The site on this target, an endonuclease from Candidatus Nealsonbacteria, posed a problem of mixed chemistry. Its largely helical surface set leucines, isoleucines and aromatic rings beside hydroxyl groups and charges, so a binder had to cover the nonpolar parts while accommodating the polar ones. All structures, and all verdicts on whether a change helped, hurt or preserved binding, came from computation rather than measurement.

Target sequence: MKEKLNVAREKLLGLYGIGPETADTILLYALDRPTFVIDAYTQKLVKKEKIAKNLEYNYLKQLFEENLPKDTILFQSFHTLIIVDQKGREGSMMRIV

Starting design, an 81-residue minibinder: MSSLFKLFEEFMKRGIDIDEPIEIVREGQFKEIKKILEDLADLAKRSKDSEKNKEKIDFLEEILEEMDEEYEKWKRRRRRR

The predicted pose of the binder on its target:
Amino acid sequence: MKEKLNVAREKLLGLYGIGPETADTILLYALDRPTFVIDAYTQKLVKKEKIAKNLEYNYLKQLFEENLPKDTILFQSFHTLIIVDQKGREGSMMRIV
Amino acid sequence: MSSLFKLFEEFMKRGIDIDEPIEIVREGQFKEIKKILEDLADLAKRSKDSEKNKEKIDFLEEILEEMDEEYEKWKRRRRRR
Repeated sequence: MKEKLNVAREKLLGLYGIGPETADTILLYALDRPTFVIDAYTQKLVKKEKIAKNLEYNYLKQLFEENLPKDTILFQSFHTLIIVDQKGREGSMMRIV
Repeated sequence: MSSLFKLFEEFMKRGIDIDEPIEIVREGQFKEIKKILEDLADLAKRSKDSEKNKEKIDFLEEILEEMDEEYEKWKRRRRRR
């Protein structure tokens, strides 16, 4: 039985080849558990918007989770919206070039 | 602190229809995750130390079963409208 998010996350991290991003992606999208995912699009947004200078995964995960309601749908929505935003910015740059 | 929530609200206010992009990301993540976990389960079962891997195999199969259950629930919700 998957009683607690932290226990499930640690078990996932113990699997060969599963890092924090993959573990959190499994939890958030496959198991509908409220844990925020940090990916390259997230880091690009944080850097461009000057939200933080530290881009370390655990630091950013904590930053997002402490400043957002703990809600699975919200986390999925924001993660997706960041991807869409970064693709939109890439499209705009493509138009210029 | 609240600047991240304000940024989220700003993204939501853009008027982008996010329902379809969210569903696409969710379905794509499900497929990728299932492949990863199935491959890990296969690797653990083929290992010469499969008895040592029993706890990992049991965990992986439990996760895969739960993922399939959630995916079937998600598919039923989509068919209902």

At the outset, binder helix 1 laid L4, F5, L7, F8 and F11 across a patch that included target L45, F64, L74, F78 and L81. Helix 2 ran past target T80 and Y29 towards L15, and helix 3 covered target L12, L15, A30 and L31. Each step altered the working design, the best found up to that point.

Step 1, L60→F in binder helix 3, ranked worse. Both side chains rested on target L15, so the ring found no new partner, and the binder's M1 lost touch with target N67. Phenylalanine may have been too bulky here.

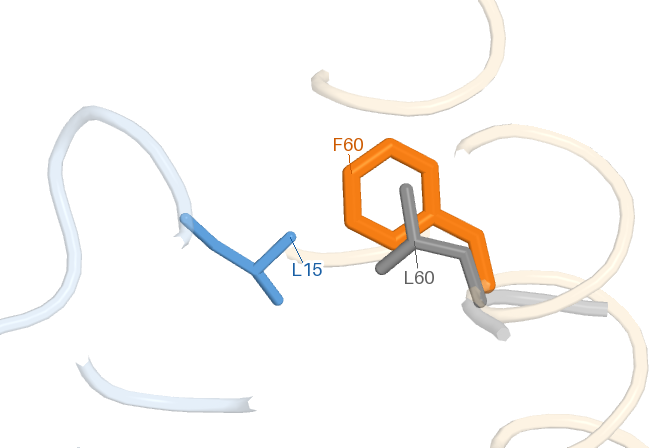
L60→F beside target L15, with the old side chain in gray, the new in orange and target residues in blue. In every panel, a dashed line is a polar contact in that particular model; some don't hold up in repeat predictions, and the text doesn't count them.

In step 2, L40→K in helix 2 left predicted affinity about level. Leucine had contacted target L15 and I18, whereas lysine kept I18 and hydrogen-bonded to the backbone of target Y16. The polar bond plausibly offset the lost nonpolar contact. Without a gain, leucine was retained.

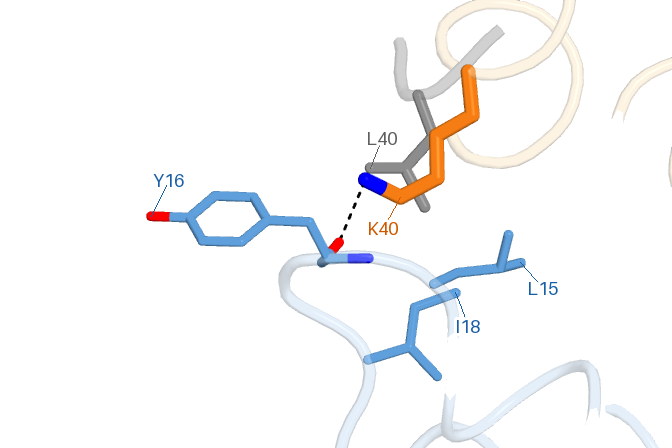
L40→K with target L15, Y16 and I18.

E62→D in helix 3, step 3, was predicted to be tolerated. Glutamate had only grazed target M1, and the shorter aspartate made no lasting contact, so there was probably little to lose. The working design kept glutamate.

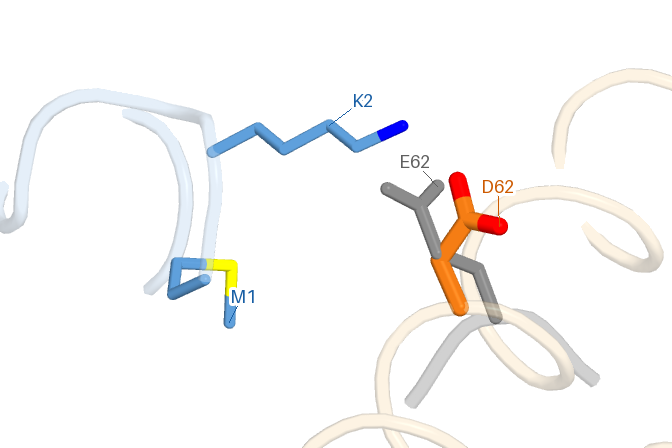
E62→D near target M1 and K2.

Step 4 made F59→H, also in helix 3, and predicted affinity decreased. Phenylalanine had lain against target K11, L12 and L15, but histidine held only K11. The smaller, more polar ring seemed a poor cover for the leucines, and the change was dropped.

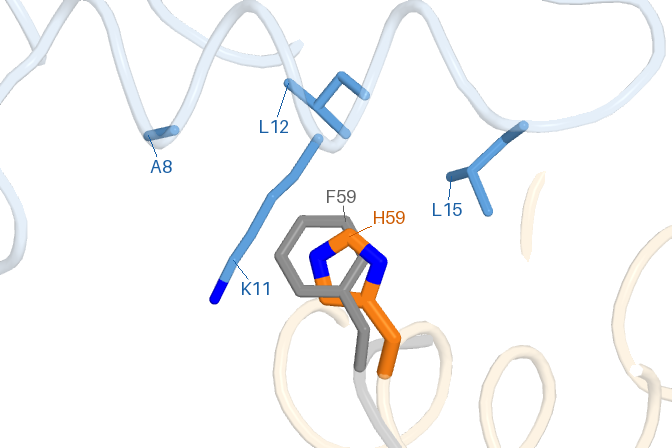
F59→H with target A8, K11, L12 and L15.

With V25→M in helix 2, step 5 gave a design expected to be a stronger binder. Methionine leaned on target Y29, as valine had, while binder L40 picked up target Y16 and binder M1 left target N67. A longer, flexible side chain may have fitted the tyrosine ring more closely, though the contacts did not establish the cause. This became the working design.

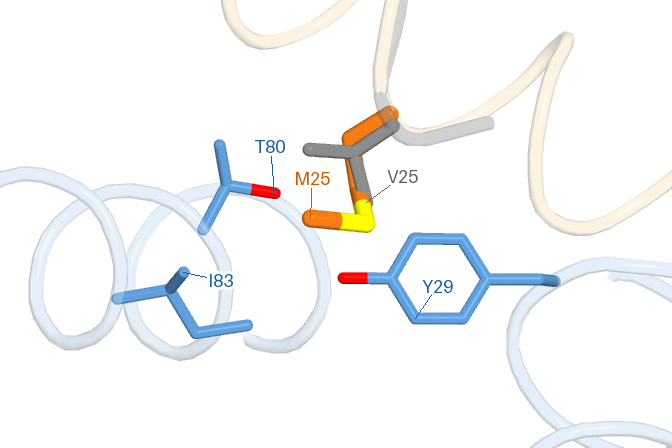
V25→M with target Y29, T80 and I83.

Step 6, Q29→T in helix 2, ranked about the same. The residue switched from target Y29 to T25. Elsewhere the binder gained contacts with target T80 and L81, while its I33 lost target T25 and A30 and its I22 lost target S77. These shifts apparently balanced, and glutamine stayed.

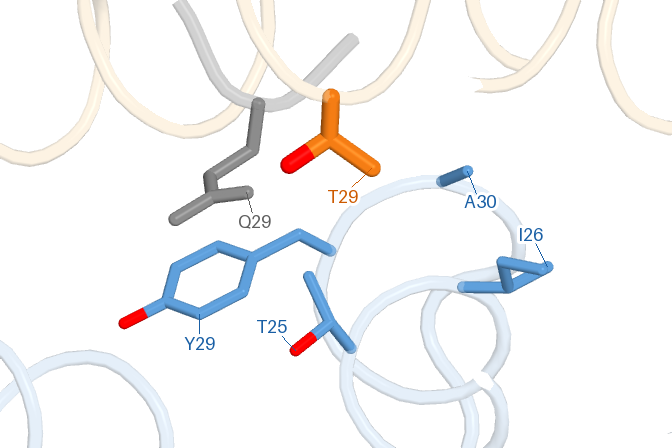
Q29→T among target T25, I26, Y29 and A30.

E66→D in helix 3, step 7, had no clear effect on predicted affinity. Aspartate preserved the contact and backbone hydrogen bond with target M1 but no longer reached target L31, suggesting that this reach mattered little. The change was not adopted.

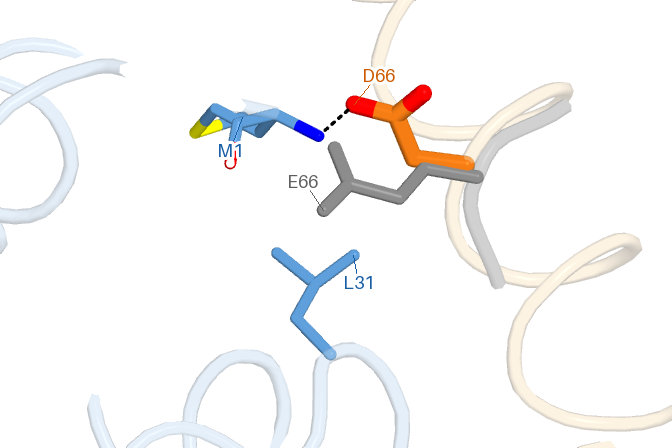
E66→D with target M1 and L31.

Step 8 introduced L60→F into the design carrying M25, and it ranked far worse. The ring again met only target L15. Binder L40 now lost target L15 and Y16, although binder R26 gained target Y29 and a hydrogen bond to target Q76. Crowding around target L15 would fit the penalty in both backgrounds, and leucine remained.

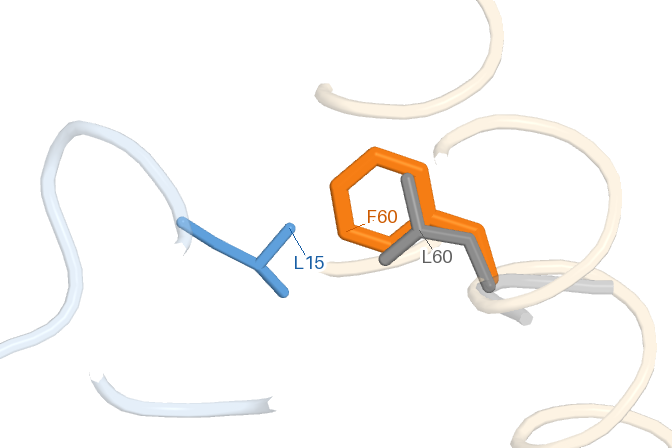
L60→F beside target L15 in the M25 background.

After F59→D in step 9, predicted affinity fell sharply. Aspartate formed a salt bridge with target K11 but gave up the phenylalanine's contacts with target M1 and L12, and several helix 2 contacts also disappeared. As with histidine, the likely cost was lost nonpolar cover, for which an ion pair did not compensate. Phenylalanine was kept.

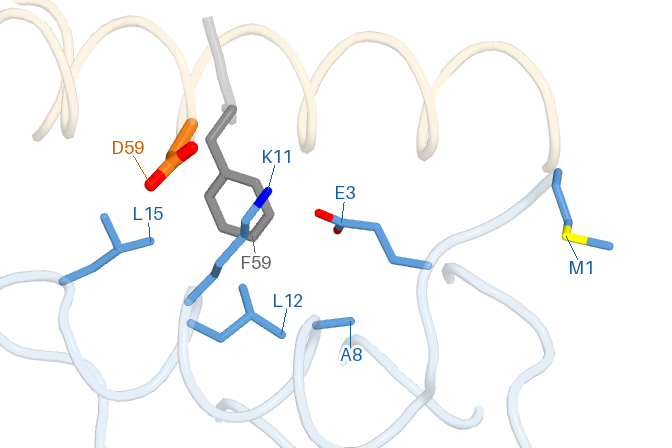
F59→D with target M1, E3, A8, K11, L12 and L15.

Step 10, I63→A in helix 3, was predicted to bind about as well. Isoleucine had touched target M1, L12 and L31, whereas alanine merely brushed L31, and binder E70 also lost that leucine. The contacts did not explain why this cost so little. Isoleucine stayed in place.

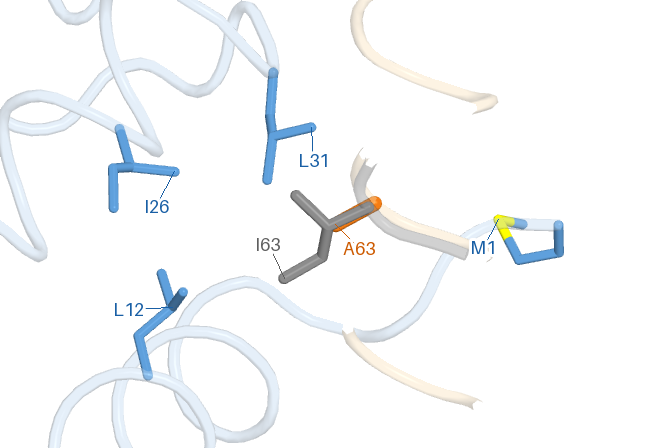
I63→A with target M1, L12, I26 and L31.

E70→F in helix 3, step 11, was predicted to be damaging. Glutamate had rested on target L31, close to the like charge of target D32. Phenylalanine removed that apparent repulsion and contacted both residues, so the contacts alone would have suggested a gain. A nonpolar ring may have been a poor neighbour for a carboxylate that prefers water. The change was discarded.

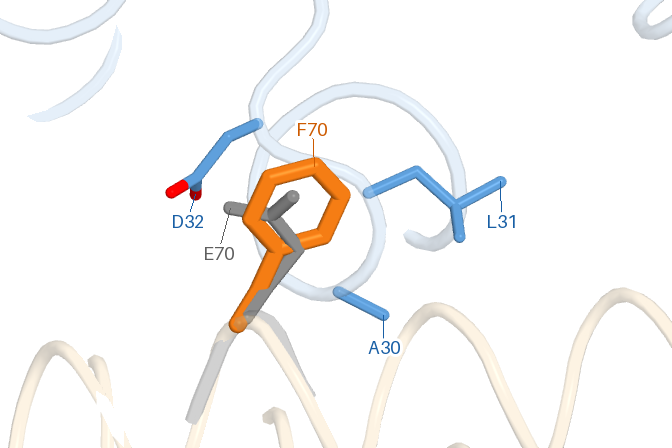
E70→F with target A30, L31 and D32.

In step 12, I22→N in helix 2 increased predicted affinity. Isoleucine had sat against target S77 and T80, and asparagine hydrogen-bonded to both. An amide probably suited these hydroxyl-bearing residues better than a hydrocarbon did. N22 joined M25 in the working design.

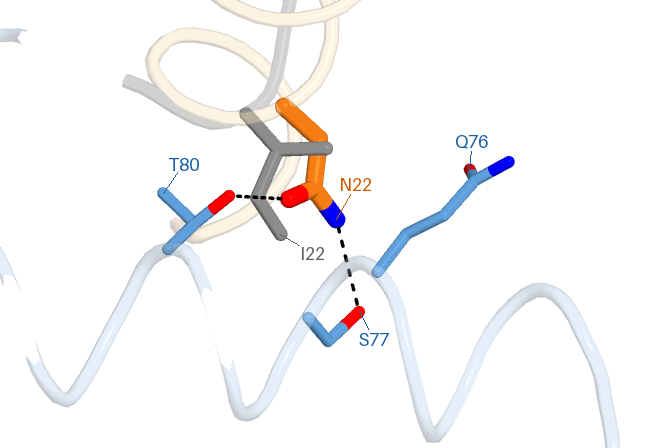
I22→N with target Q76, S77 and T80.

Step 13, I18→P in binder helix 2, yielded a design expected to be a weaker binder. Isoleucine had covered target T80 and L81, while proline scarcely reached target S77. Binder F8 also lost target L81, though binder I16 gained it. Poorer cover of that leucine, perhaps with an altered backbone, was a plausible cause, and isoleucine was retained.

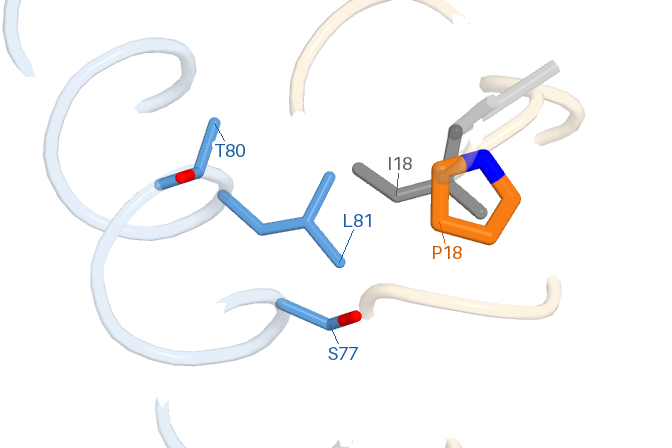
I18→P with target S77, T80 and L81.

M67→T in helix 3, step 14, was predicted to bind worse. Both residues touched target A30, and binder Q29 lost target T25. The contacts offered little explanation, but a short, polar, β-branched residue generally fills space and supports a helix less well than methionine, which was kept.

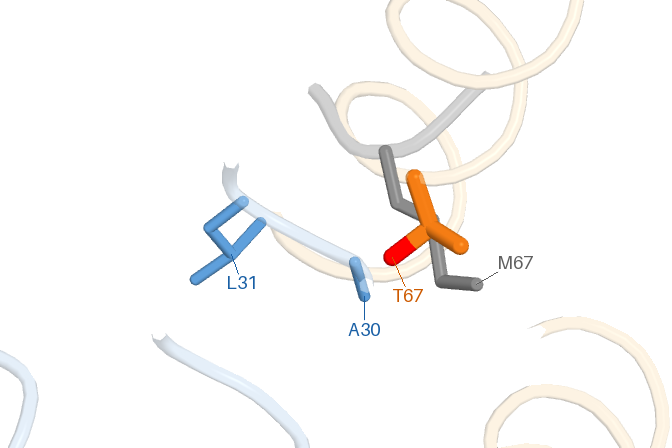
M67→T with target A30 and L31.

Step 15 placed G15→H in the loop after binder helix 1, and the ranking was essentially unchanged. Glycine had no persistent contact, whereas histidine met target L81 and hydrogen-bonded to target D85. Binder F8, Q29 and E66 lost target L81, T25 and L31, respectively, which may have cancelled the benefit. Glycine remained.

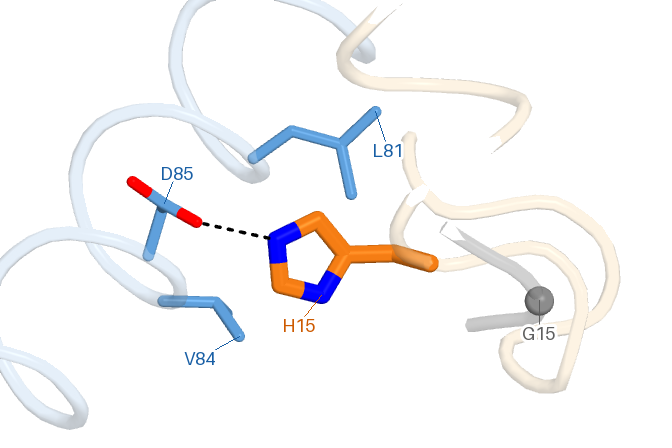
G15→H with target L81, V84 and D85, the old binder laid onto the new pose.

P21→V in helix 2, step 16, was predicted to be advantageous. Proline had only skimmed target T80, and valine settled against it. Binder I16 gained target L81 and binder M25 reached target I96, although binder N22 lost its hydrogen bond to T80 and Q29 lost target T25. Closer nonpolar packing, and possibly a more regular helix without proline, could account for the gain. The change was carried forward.

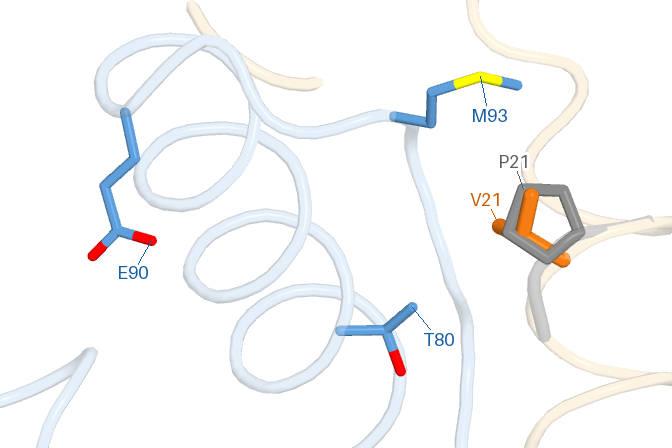
P21→V with target T80, E90 and M93.

The best design overall combined V25→M, I22→N and P21→V. It ranked far better than the start, and its interface was predicted with confidence.

Final design: MSSLFKLFEEFMKRGIDIDEVNEIMREGQFKEIKKILEDLADLAKRSKDSEKNKEKIDFLEEILEEMDEEYEKWKRRRRRR

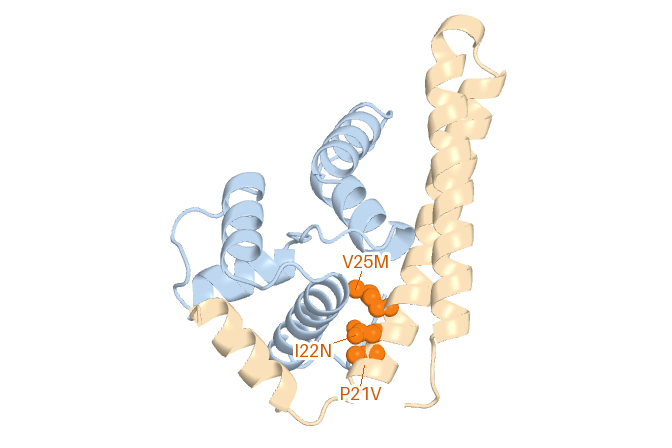
The final complex, with the target in pale blue, the binder in pale orange and side chains that differ from the start as orange spheres.

Taken together, the predictions favored broad nonpolar cover with selectively placed polar groups. Binder L4, F5, L7, F8 and F11 held the patch around target F64, L74, F78 and L81, and binder R14 and R26 paired with target D85 and D32, although none of these positions was varied. In helix 2, the favored residues were isoleucine at 18 against target L81, valine at 21 against T80, a hydrogen-bonding amide at 22 facing S77, and methionine at 25 over Y29 and I96. In helix 3, they were phenylalanine at 59 across target K11, L12 and L15, leucine at 60 against L15, and methionine at 67 against A30.

The predictions argued against polar or charged replacements at binder position 59, phenylalanine at 60 or 70, proline at 18 and threonine at 67. Binder positions 15, 29, 40, 62, 63 and 66 each accepted the one substitution tried. A new hydrogen bond or salt bridge was not enough to raise predicted affinity where nonpolar contact was given up in exchange.